An arginine in an exposed loop marks this site, and the starting antibody's heavy-chain CDR3 gathers backbone hydrogen bonds around it. The target is an AbrB/MazE/SpoVT family DNA-binding domain-containing protein from Bacillota.

Target: MKSTGIVRNVDELGRVVIPKELRRTLGIGEKDPLEIFTYGEQIILRKYVPGCILTGDTEDLIDFKGKLVSKAAIREMAAAAGLH

Starting antibody Fv: VH: QVQLQESGPGLVKPSETLSLTCTVSGGSVSSGYSSWGWIRQPPGKGLEWIGSIFASGTTNYNPSLKSRVTISVDTSKNQFSLKMNSMTAADTAVYYCARLHQSAEDPTDDDVYLSIGYWGQGTLVTVSS VL: QSALTQPPSVSGAPGQRVAISCTGSSAFKGGDINVHWYQQLPRTAPKLLIYGNTKRASGVPDRFSGSQSGTSASLVITGLQPEDEADYFCQSWLILQGELVFGTGTKVTVL

The predicted pose of the binder on its target:
């Protein structure tokens, strides 16, 4: 873990501005969703990438009735159901 | 009004360790959001960042020097220091201590960067057998 | 191989305009750079001239100005004077890497 050397105050509404250069370098655009994690006394922000509702996989996704499902998960479900 | 003064030996033998100290006056080494740095300049050449230490005690080093460099703070003496191991003739340079300054403290401004607001006078360190 | 590249030298007669470029390498993939400029008179420590691409440090004459476009920045000196003969360095902070980088340096000669 490296320090950016930047310190920012939390405002009265609990907001922290992410530096513009950091957002651009990490590919975080306006209105992009961020997932918020905790680790000890730390708050970790990571770019949220929607994935398969069953497995969390982010590759080979299809939209089935408004839900994202990976082709791998579909194949597993087909096998579990005895379909080929 | 912040002033920085380097101190330490001007001559170091090859393979030995350089130890330099920067004394801070007109401000506290532990104050604000400031960080402290070491920069060197070989005679007639450009500037090279060695490393920085933040108020938190976290350190960042130039990757090319990282294995040989330690920067530390002594709050009781209002000083910060540089140690550099395994000195060679290529390490002959003027060594500057510096105060790094975060350019924007406005919480609504996302245009944030680090500059060098204060430089020491510099001290020549010669590595000679 | 430097992250910030400057011309080795520029020159001008008294009263003329000179410009010094500072060009970022591929390490500045995030887009716009933030560049600070330092003047180093012979046998002295560098002194901050311009920070945040465009802002003059306290006591710096308005004939010094800075600008930025994309990964390049420029320092312009108008009304060049003999005391402006010095080395000039740009500097940036690679925020993701947490690393301070200097430009290669430019010697300004007053003819």
């Amino acid at each position: 873990m490296k320090s950016t050397g930047i310190v920012r105050n939390v405002d009265e509404l609990g907001r922290v501005v992410i530096p513009k250069e950091l957002r651009r370098t990490l590919g975080i655009g306006e209105k992009d969703p961020l997932e918020i994690f905790t680790y000890g006394e730390q708050i970790i922000l990571r770019k949220y990438v929607p994935g398969c509702i069953l497995t969390g996989d982010t590759e080979d996704l299809i939209d089935f009735k408004g839900k994202l499902v990976s082709k791998a998960a579909i194949r597993e479900m087909a096998a579990a159901a005895g379909l080929h | 009004q912040v002033q920085l003064q380097e101190s330490g030996p001007g001559l170091v033998k090859p393979s030995e360790t350089l130890s330099l100290t920067c004394t801070v006056s007109g401000g506290s080494v532990s104050s604000g959001y400031s960080s402290w740095g070491w920069i060197r300049q070989p005679p007639g050449k450009g500037l090279e960042w060695i490393g920085s230490i933040f108020a938190s005690g976290t350190t960042n080093y130039n990757p090319s020097l990282k294995s040989r460099v330690t920067i530390s703070v002594d709050t009781s003496k209002n000083q910060f220091s540089l140690k550099m191991n395994s000195m060679t003739a290529a390490d002959t340079a003027v060594y500057y201590c510096a105060r790094l300054h975060q350019s924007a403290e406005d919480p609504t401004d996302d245009d944030v960067y680090l500059s060098i607001g204060y430089w020491g006078q510099g001290t020549l360190v010669t590595v000679s057998s | 191989q430097s992250a910030l590249t400057q011309p080795p030298s520029v020159s001008g007669a008294p009263g003329q305009r000179v410009a010094i470029s500072c060009t970022g390498s591929s390490a500045f993939k995030g887009g716009d750079i933030n560049v600070h400029w330092y003047q180093q008179l012979p046998r002295t420590a560098p002194k901050l001239l311009i920070y945040g691409n465009t802002k003059r440090a306290s006591g710096v004459p308005d004939r010094f100005s800075g600008s930025q476009s994309g990964t390049s920045a420029s320092l312009v000196i108008t009304g060049l004077q003999p005391e402006d003969e010095a080395d000039y360095f740009c500097q940036s902070w690679l925020i993701l890497q947490g690393e301070l980088v200097f430009g290669t340096g430019t010697k300004v000669t007053v003819l």

Every structure and outcome here comes from computation, and none from the bench. The prefixes H: and L: mark the antibody's heavy and light chains, and target residues have no prefix. Numbering runs sequentially along each chain and follows no antibody scheme.

The arginine is R8. The site spans its loop, from K2 to D11, and a stretch from V17 to L26 that turns helical at K20.

## Mutant 1: H:114

The first mutation is L to N at position H:114, in CDR-H3, where the leucine grazes G5. Is the mutant predicted to bind worse than the starting design?

Prediction: No, they are comparable.

The asparagine hydrogen-bonds to the T4 backbone and H:D110 gains a salt bridge with R8, but H:Y33 loses V7 and N9. Gains and losses may cancel. The starting design stays.

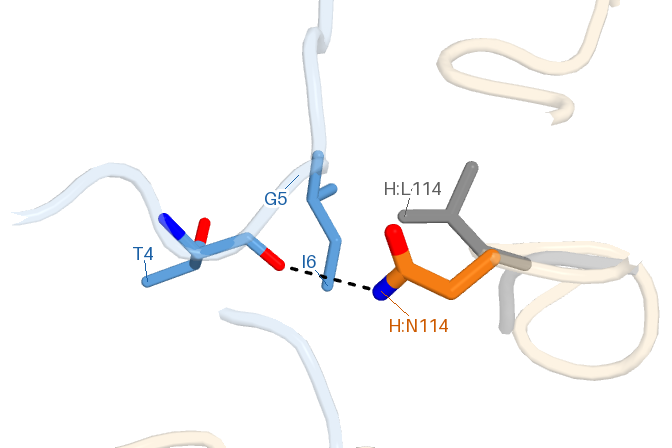
L to N at H:114 beside T4, G5 and I6, with the old side chain gray, the new one orange and target residues blue. Here and below, any dashes link polar atoms that lie close in one sampled model; the description keeps to bonds found in a majority of the models.

## Mutant 2: H:117

Next is G to D at position H:117, a CDR-H3 glycine with no lasting target contact. How would you characterise the predicted effect on binding?

Prediction: Favourable, as binding improves.

The aspartate also stays off the target, and H:F54 and H:T58 lose their packing against S3. The contacts do not explain the gain, though an effect on loop shape is possible. This becomes the best design so far.

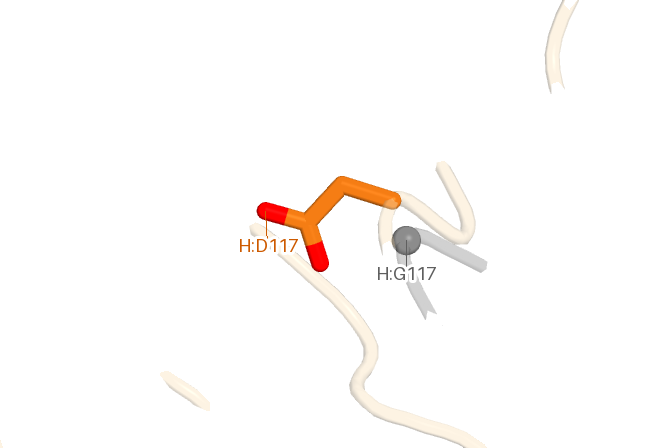
G to D at H:117, with no target residue near enough to draw.

## Mutant 3: H:112

H:V112 nestles against I6, R8 and P19. Is V to N at position H:112 expected to improve binding, or to be a liability?

Prediction: It is a liability.

The asparagine only brushes I6 and R8, and the hydrogen bonds from H:P107 to R8 and from L:W93 to T4 disappear. A polar amide probably suits this largely nonpolar patch poorly. The valine stays.

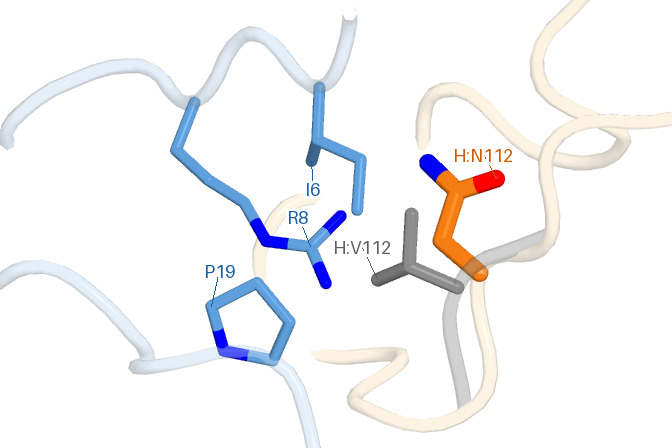
V to N at H:112, with I6, R8 and P19.

## Mutant 4: L:95

In CDR-L3, L:I95 lies against T4, I6, P19, E21 and L22. Does I to R at position L:95 leave predicted binding weaker than in the best design so far?

Prediction: No, the two are about level.

The arginine still leans on E21 and L22, makes a salt bridge with E21 and hydrogen-bonds to the T4 backbone, while L:W93 loses its hold on T4. New polar bonds seem to offset lost packing. The mutation is not kept.

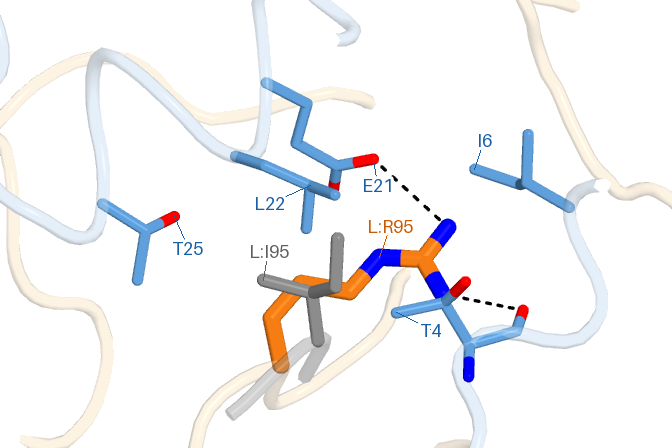
I to R at L:95, with the old binder laid onto the new pose, near T4, I6, E21, L22 and T25.

## Mutant 5: H:107, H:114, L:29 and L:30

This mutant combines P to E at position H:107, L to I at H:114, K to M at L:29 and G to N at L:30. The proline's backbone bonds to R8, and the leucine now rests on G5 and I6. The lysine skims T25, and the glycine R24 and T25. What is the computed effect on binding?

Prediction: Favourable, with stronger binding.

H:E107 and H:I114 preserve the old contacts, L:M29 sits clear of the target and L:N30 skims R24. L:D32 trades its salt bridge with R24 for a backbone hydrogen bond. No single mutation can take the credit, and all four are carried forward.

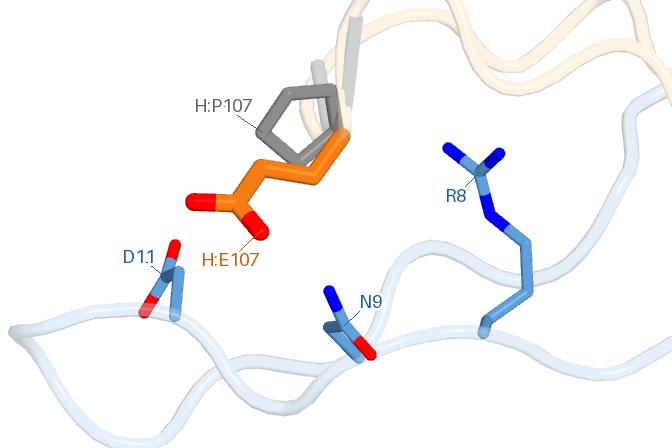
P to E at H:107, with R8, N9 and D11.

## Mutant 6: H:102, H:108, L:30 and L:32

Here the mutations are Q to Y at position H:102, T to E at H:108, N to Y at L:30 and D to W at L:32. The glutamine touches I6 and V7 and bonds to the V7 backbone, and the threonine brushes R8 and V17. Both light-chain residues meet R24. Does the set help predicted binding or hurt it?

Prediction: It hurts badly.

No reliable bound arrangement emerges. Three new aromatic rings may crowd the interface, but the cause cannot be isolated. All four mutations are dropped.

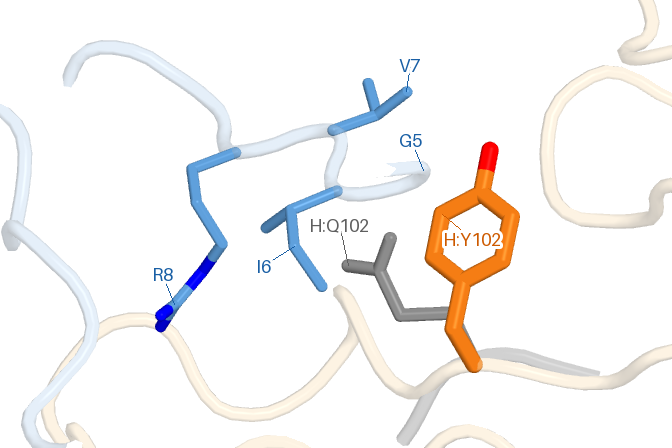
Q to Y at H:102, with G5, I6, V7 and R8.

## Mutant 7: L:96

L:L96 sits against L22, T25 and L26 on the target's helix. With L to Y at position L:96, is modelled binding worse than in the best design so far?

Prediction: No, it is better.

The tyrosine meets the same residues, while L:D32 loses its backbone bond to R24. The broader ring plausibly covers this mostly hydrophobic surface more fully. This is now the best design so far.

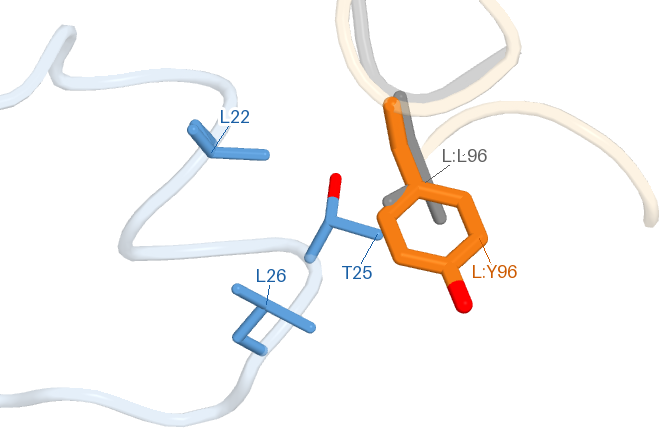
L to Y at L:96, with L22, T25 and L26.

## Mutant 8: L:32

In the current design, L:D32 forms a salt bridge with R24. What does D to E at position L:32 do to predicted binding?

Prediction: The effect is neutral.

The longer glutamate makes only glancing contact with R24. Losing the bridge costs little, perhaps because water competes for exposed charges. The aspartate stays.

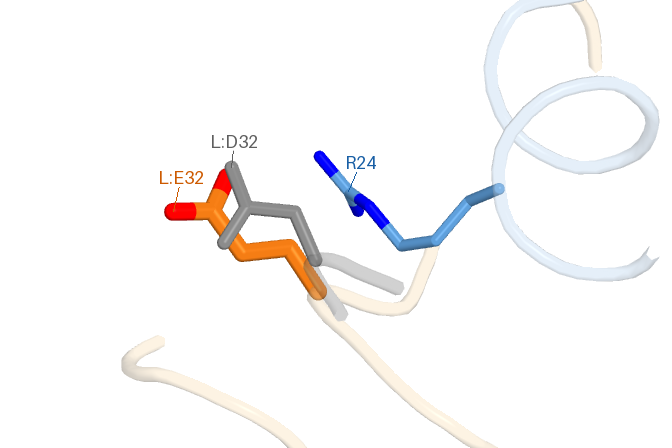
D to E at L:32, beside R24.

## Mutant 9: H:108

H:T108 lightly touches R8 and V17. Is T to Y at position H:108 an asset or a liability for computed binding?

Prediction: Neither, it is neutral.

The tyrosine reaches D11 and hydrogen-bonds to E12. These contacts lie at the rim of the site, where they apparently add little. The threonine stays.

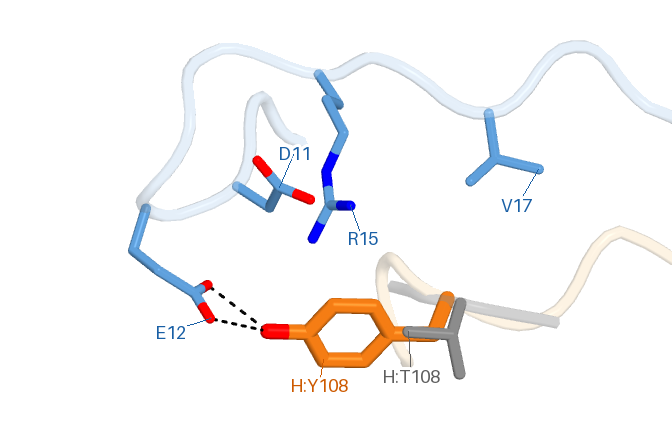
T to Y at H:108, with D11, E12, R15 and V17.

## Mutant 10: L:30

N to G at position L:30 restores the original residue, removing an asparagine that skims R24. Is this mutant expected to bind worse than the best design so far?

Prediction: No, they are comparable.

The glycine makes no persistent contact. The asparagine remains in the design, though it seems unlikely to explain the gain in mutant 5 alone.

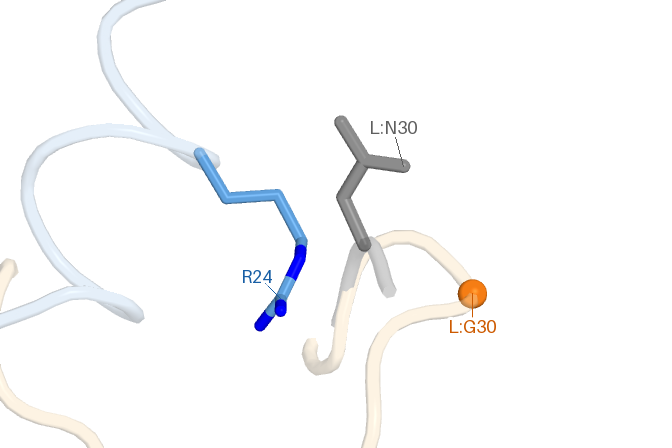
N to G at L:30, beside R24.

## Mutant 11: H:108, H:112, H:114 and L:98

This mutant has T to V at position H:108, V to L at H:112, I to L at H:114 and G to L at L:98. The threonine grazes R8 and V17, and the glycine S3 and T4. The valine fits against I6, R8 and P19, and the isoleucine against G5 and I6. How is binding predicted to respond?

Prediction: Very unfavourably, as binding suffers heavily.

The complex cannot be modelled with confidence. Leucine was present at H:114 in earlier designs, so extra bulk at H:112 or L:98 is a likelier cause, though neither is tested alone. Nothing is kept.

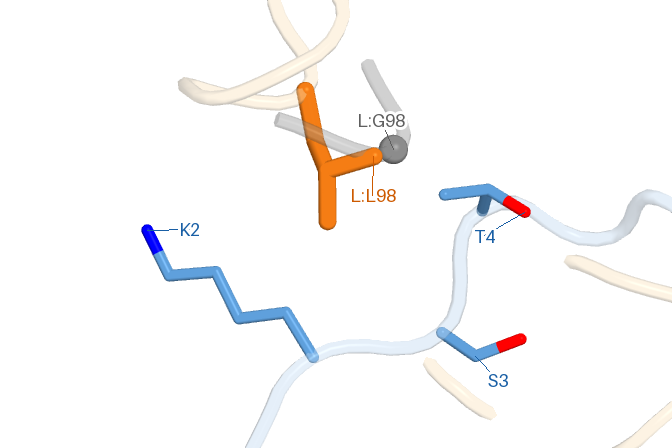
G to L at L:98, with K2, S3 and T4.

## Mutant 12: L:93

L:W93 presses against T4 and hydrogen-bonds to its backbone. Does W to R at position L:93 improve modelled binding, or is it a liability?

Prediction: It is a severe liability.

The arginine keeps the hydrogen bond but not the packing, and H:I114 loses G5. Mutant 4 tolerated losing the tryptophan's contacts with T4, so the ring may also matter for supporting the antibody's own loops. The tryptophan stays.

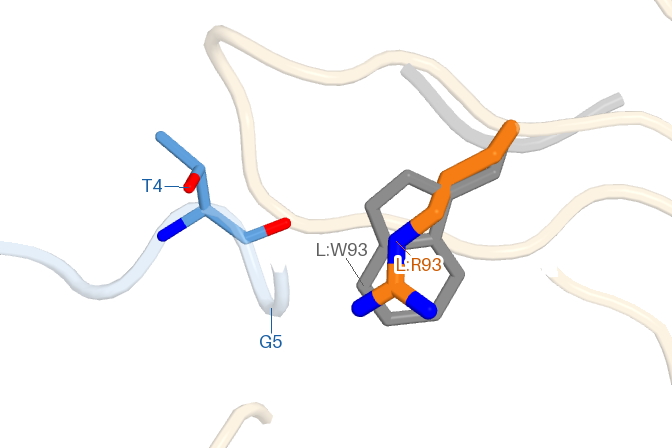
W to R at L:93, with T4 and G5.

## Mutant 13: H:108 to H:110 and L:32

The mutations are T to V at position H:108, D to Y at H:109, D to T at H:110 and D to E at L:32. H:T108 brushes R8 and V17, and the H:D109 backbone bonds to R8. H:D110 lies against K20, pairs with it backbone to backbone and forms a salt bridge with R23, as L:D32 does with R24. Is predicted binding weaker than in the best design so far?

Prediction: Yes, it is weaker.

H:V108 and H:Y109 stay off the target, and H:T110 merely grazes R8. L:E32 gains a salt bridge with K20 and a backbone bond to R24. Since that mutation was neutral alone, suspicion falls on the heavy chain, which loses two acids beside a basic surface. The set is dropped.

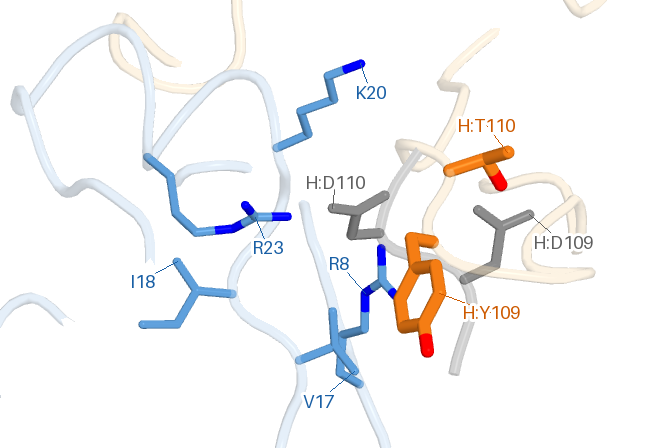
D to T at H:110 and D to Y at H:109, with R8, V17, I18, K20 and R23.

## Mutant 14: H:107, L:31, L:35 and L:96

Now come E to A at position H:107, G to E at L:31, V to I at L:35 and Y to I at L:96. The glutamate bonds to R8 through its backbone and touches N9 and D11. The glycine skims R24, the valine is away from the target, and the tyrosine covers L22, T25 and L26. How would you describe the expected effect on binding?

Prediction: Unfavourable, as binding declines.

H:A107 retains only the backbone bond, L:I35 stays clear and L:I96 meets the same helix residues. New salt bridges join L:E31 to R24 and H:D111 to K20. Losing the ring at L:96 would fit mutant 7 as an explanation, but it is not isolated here. None is kept.

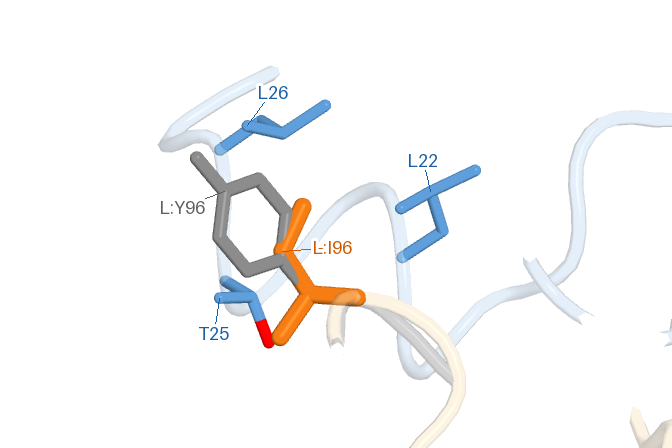
Y to I at L:96, with L22, T25 and L26.

## Mutant 15: H:33

In CDR-H1, H:Y33 rests on V7 and hydrogen-bonds to N9. Does Y to G at position H:33 raise or lower predicted binding?

Prediction: Neither, it is about unchanged.

Both contacts vanish, while L:N30 settles against R24. As in mutant 1, the tyrosine's contacts appear dispensable. The mutation is not adopted.

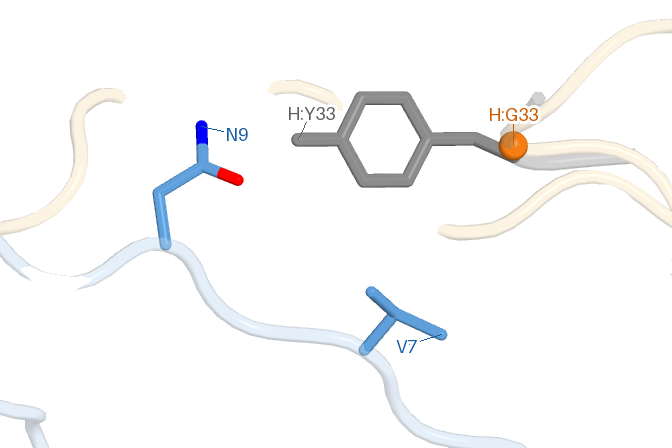
Y to G at H:33, with V7 and N9.

## Mutant 16: H:107

E to P at position H:107 brings back the original proline, replacing a glutamate that touches N9 and D11 and bonds to R8 through its backbone. Is computed binding worse than in the best design so far?

Prediction: No, it is similar.

Proline keeps the bond to R8, as alanine did, which suggests that the backbone does the work here. The glutamate stays.

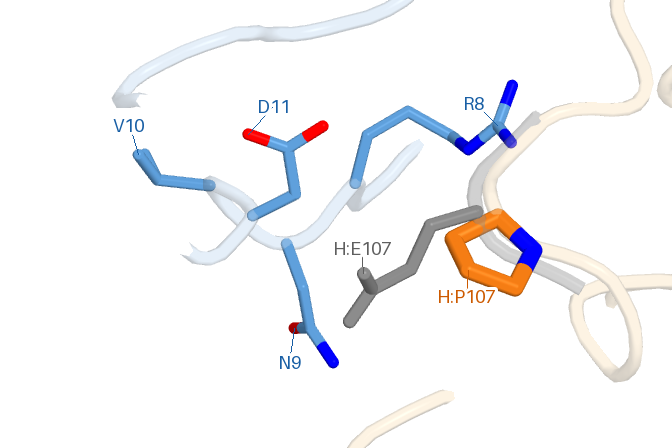
E to P at H:107, with R8, N9, V10 and D11.

## Mutant 17: H:114

H:I114 lies against G5 and I6. What is the predicted effect of I to V at position H:114?

Prediction: Neutral, with binding essentially unaltered.

The shorter valine only brushes those residues, while H:N60 gains a hydrogen bond to S3 and H:Q102 packs against V7. Together with mutant 1, this suggests a tolerant position. The isoleucine stays.

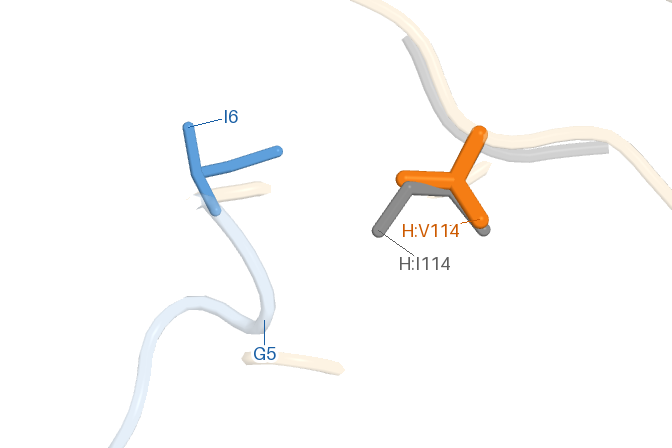
I to V at H:114, with G5 and I6.

## What this target wants

The best design overall is mutant 7, carrying H:E107, H:I114, H:D117, L:M29, L:N30 and L:Y96. It is predicted to bind far better than the start, with moderate confidence in the modelled interface.

Final design: VH: QVQLQESGPGLVKPSETLSLTCTVSGGSVSSGYSSWGWIRQPPGKGLEWIGSIFASGTTNYNPSLKSRVTISVDTSKNQFSLKMNSMTAADTAVYYCARLHQSAEDETDDDVYISIDYWGQGTLVTVSS VL: QSALTQPPSVSGAPGQRVAISCTGSSAFMNGDINVHWYQQLPRTAPKLLIYGNTKRASGVPDRFSGSQSGTSASLVITGLQPEDEADYFCQSWLIYQGELVFGTGTKVTVL

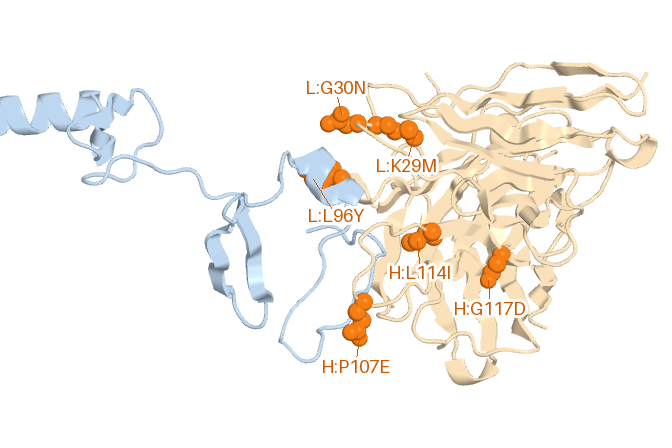
The final complex, with the target pale blue, the binder pale orange and side chains that differ from the start as orange spheres.

The predictions favor a compact nonpolar side chain at H:112 against I6, R8 and P19, tryptophan at L:93 beside T4, and tyrosine over leucine at L:96 against L22, T25 and L26. They favor a CDR-H3 whose backbone bonds to R8, probably with aspartates at H:109 and H:110, the latter facing K20 and R23. Aspartate at H:117 helps without touching the target.

Individual substitutions at H:33, H:107, H:108, H:114, L:30, L:32 and L:95 make little predicted difference, and extra polar contacts at the rim bring no clear gain. The predictions argue against asparagine at H:112, arginine at L:93 and adding several bulky side chains to the contact loops at once.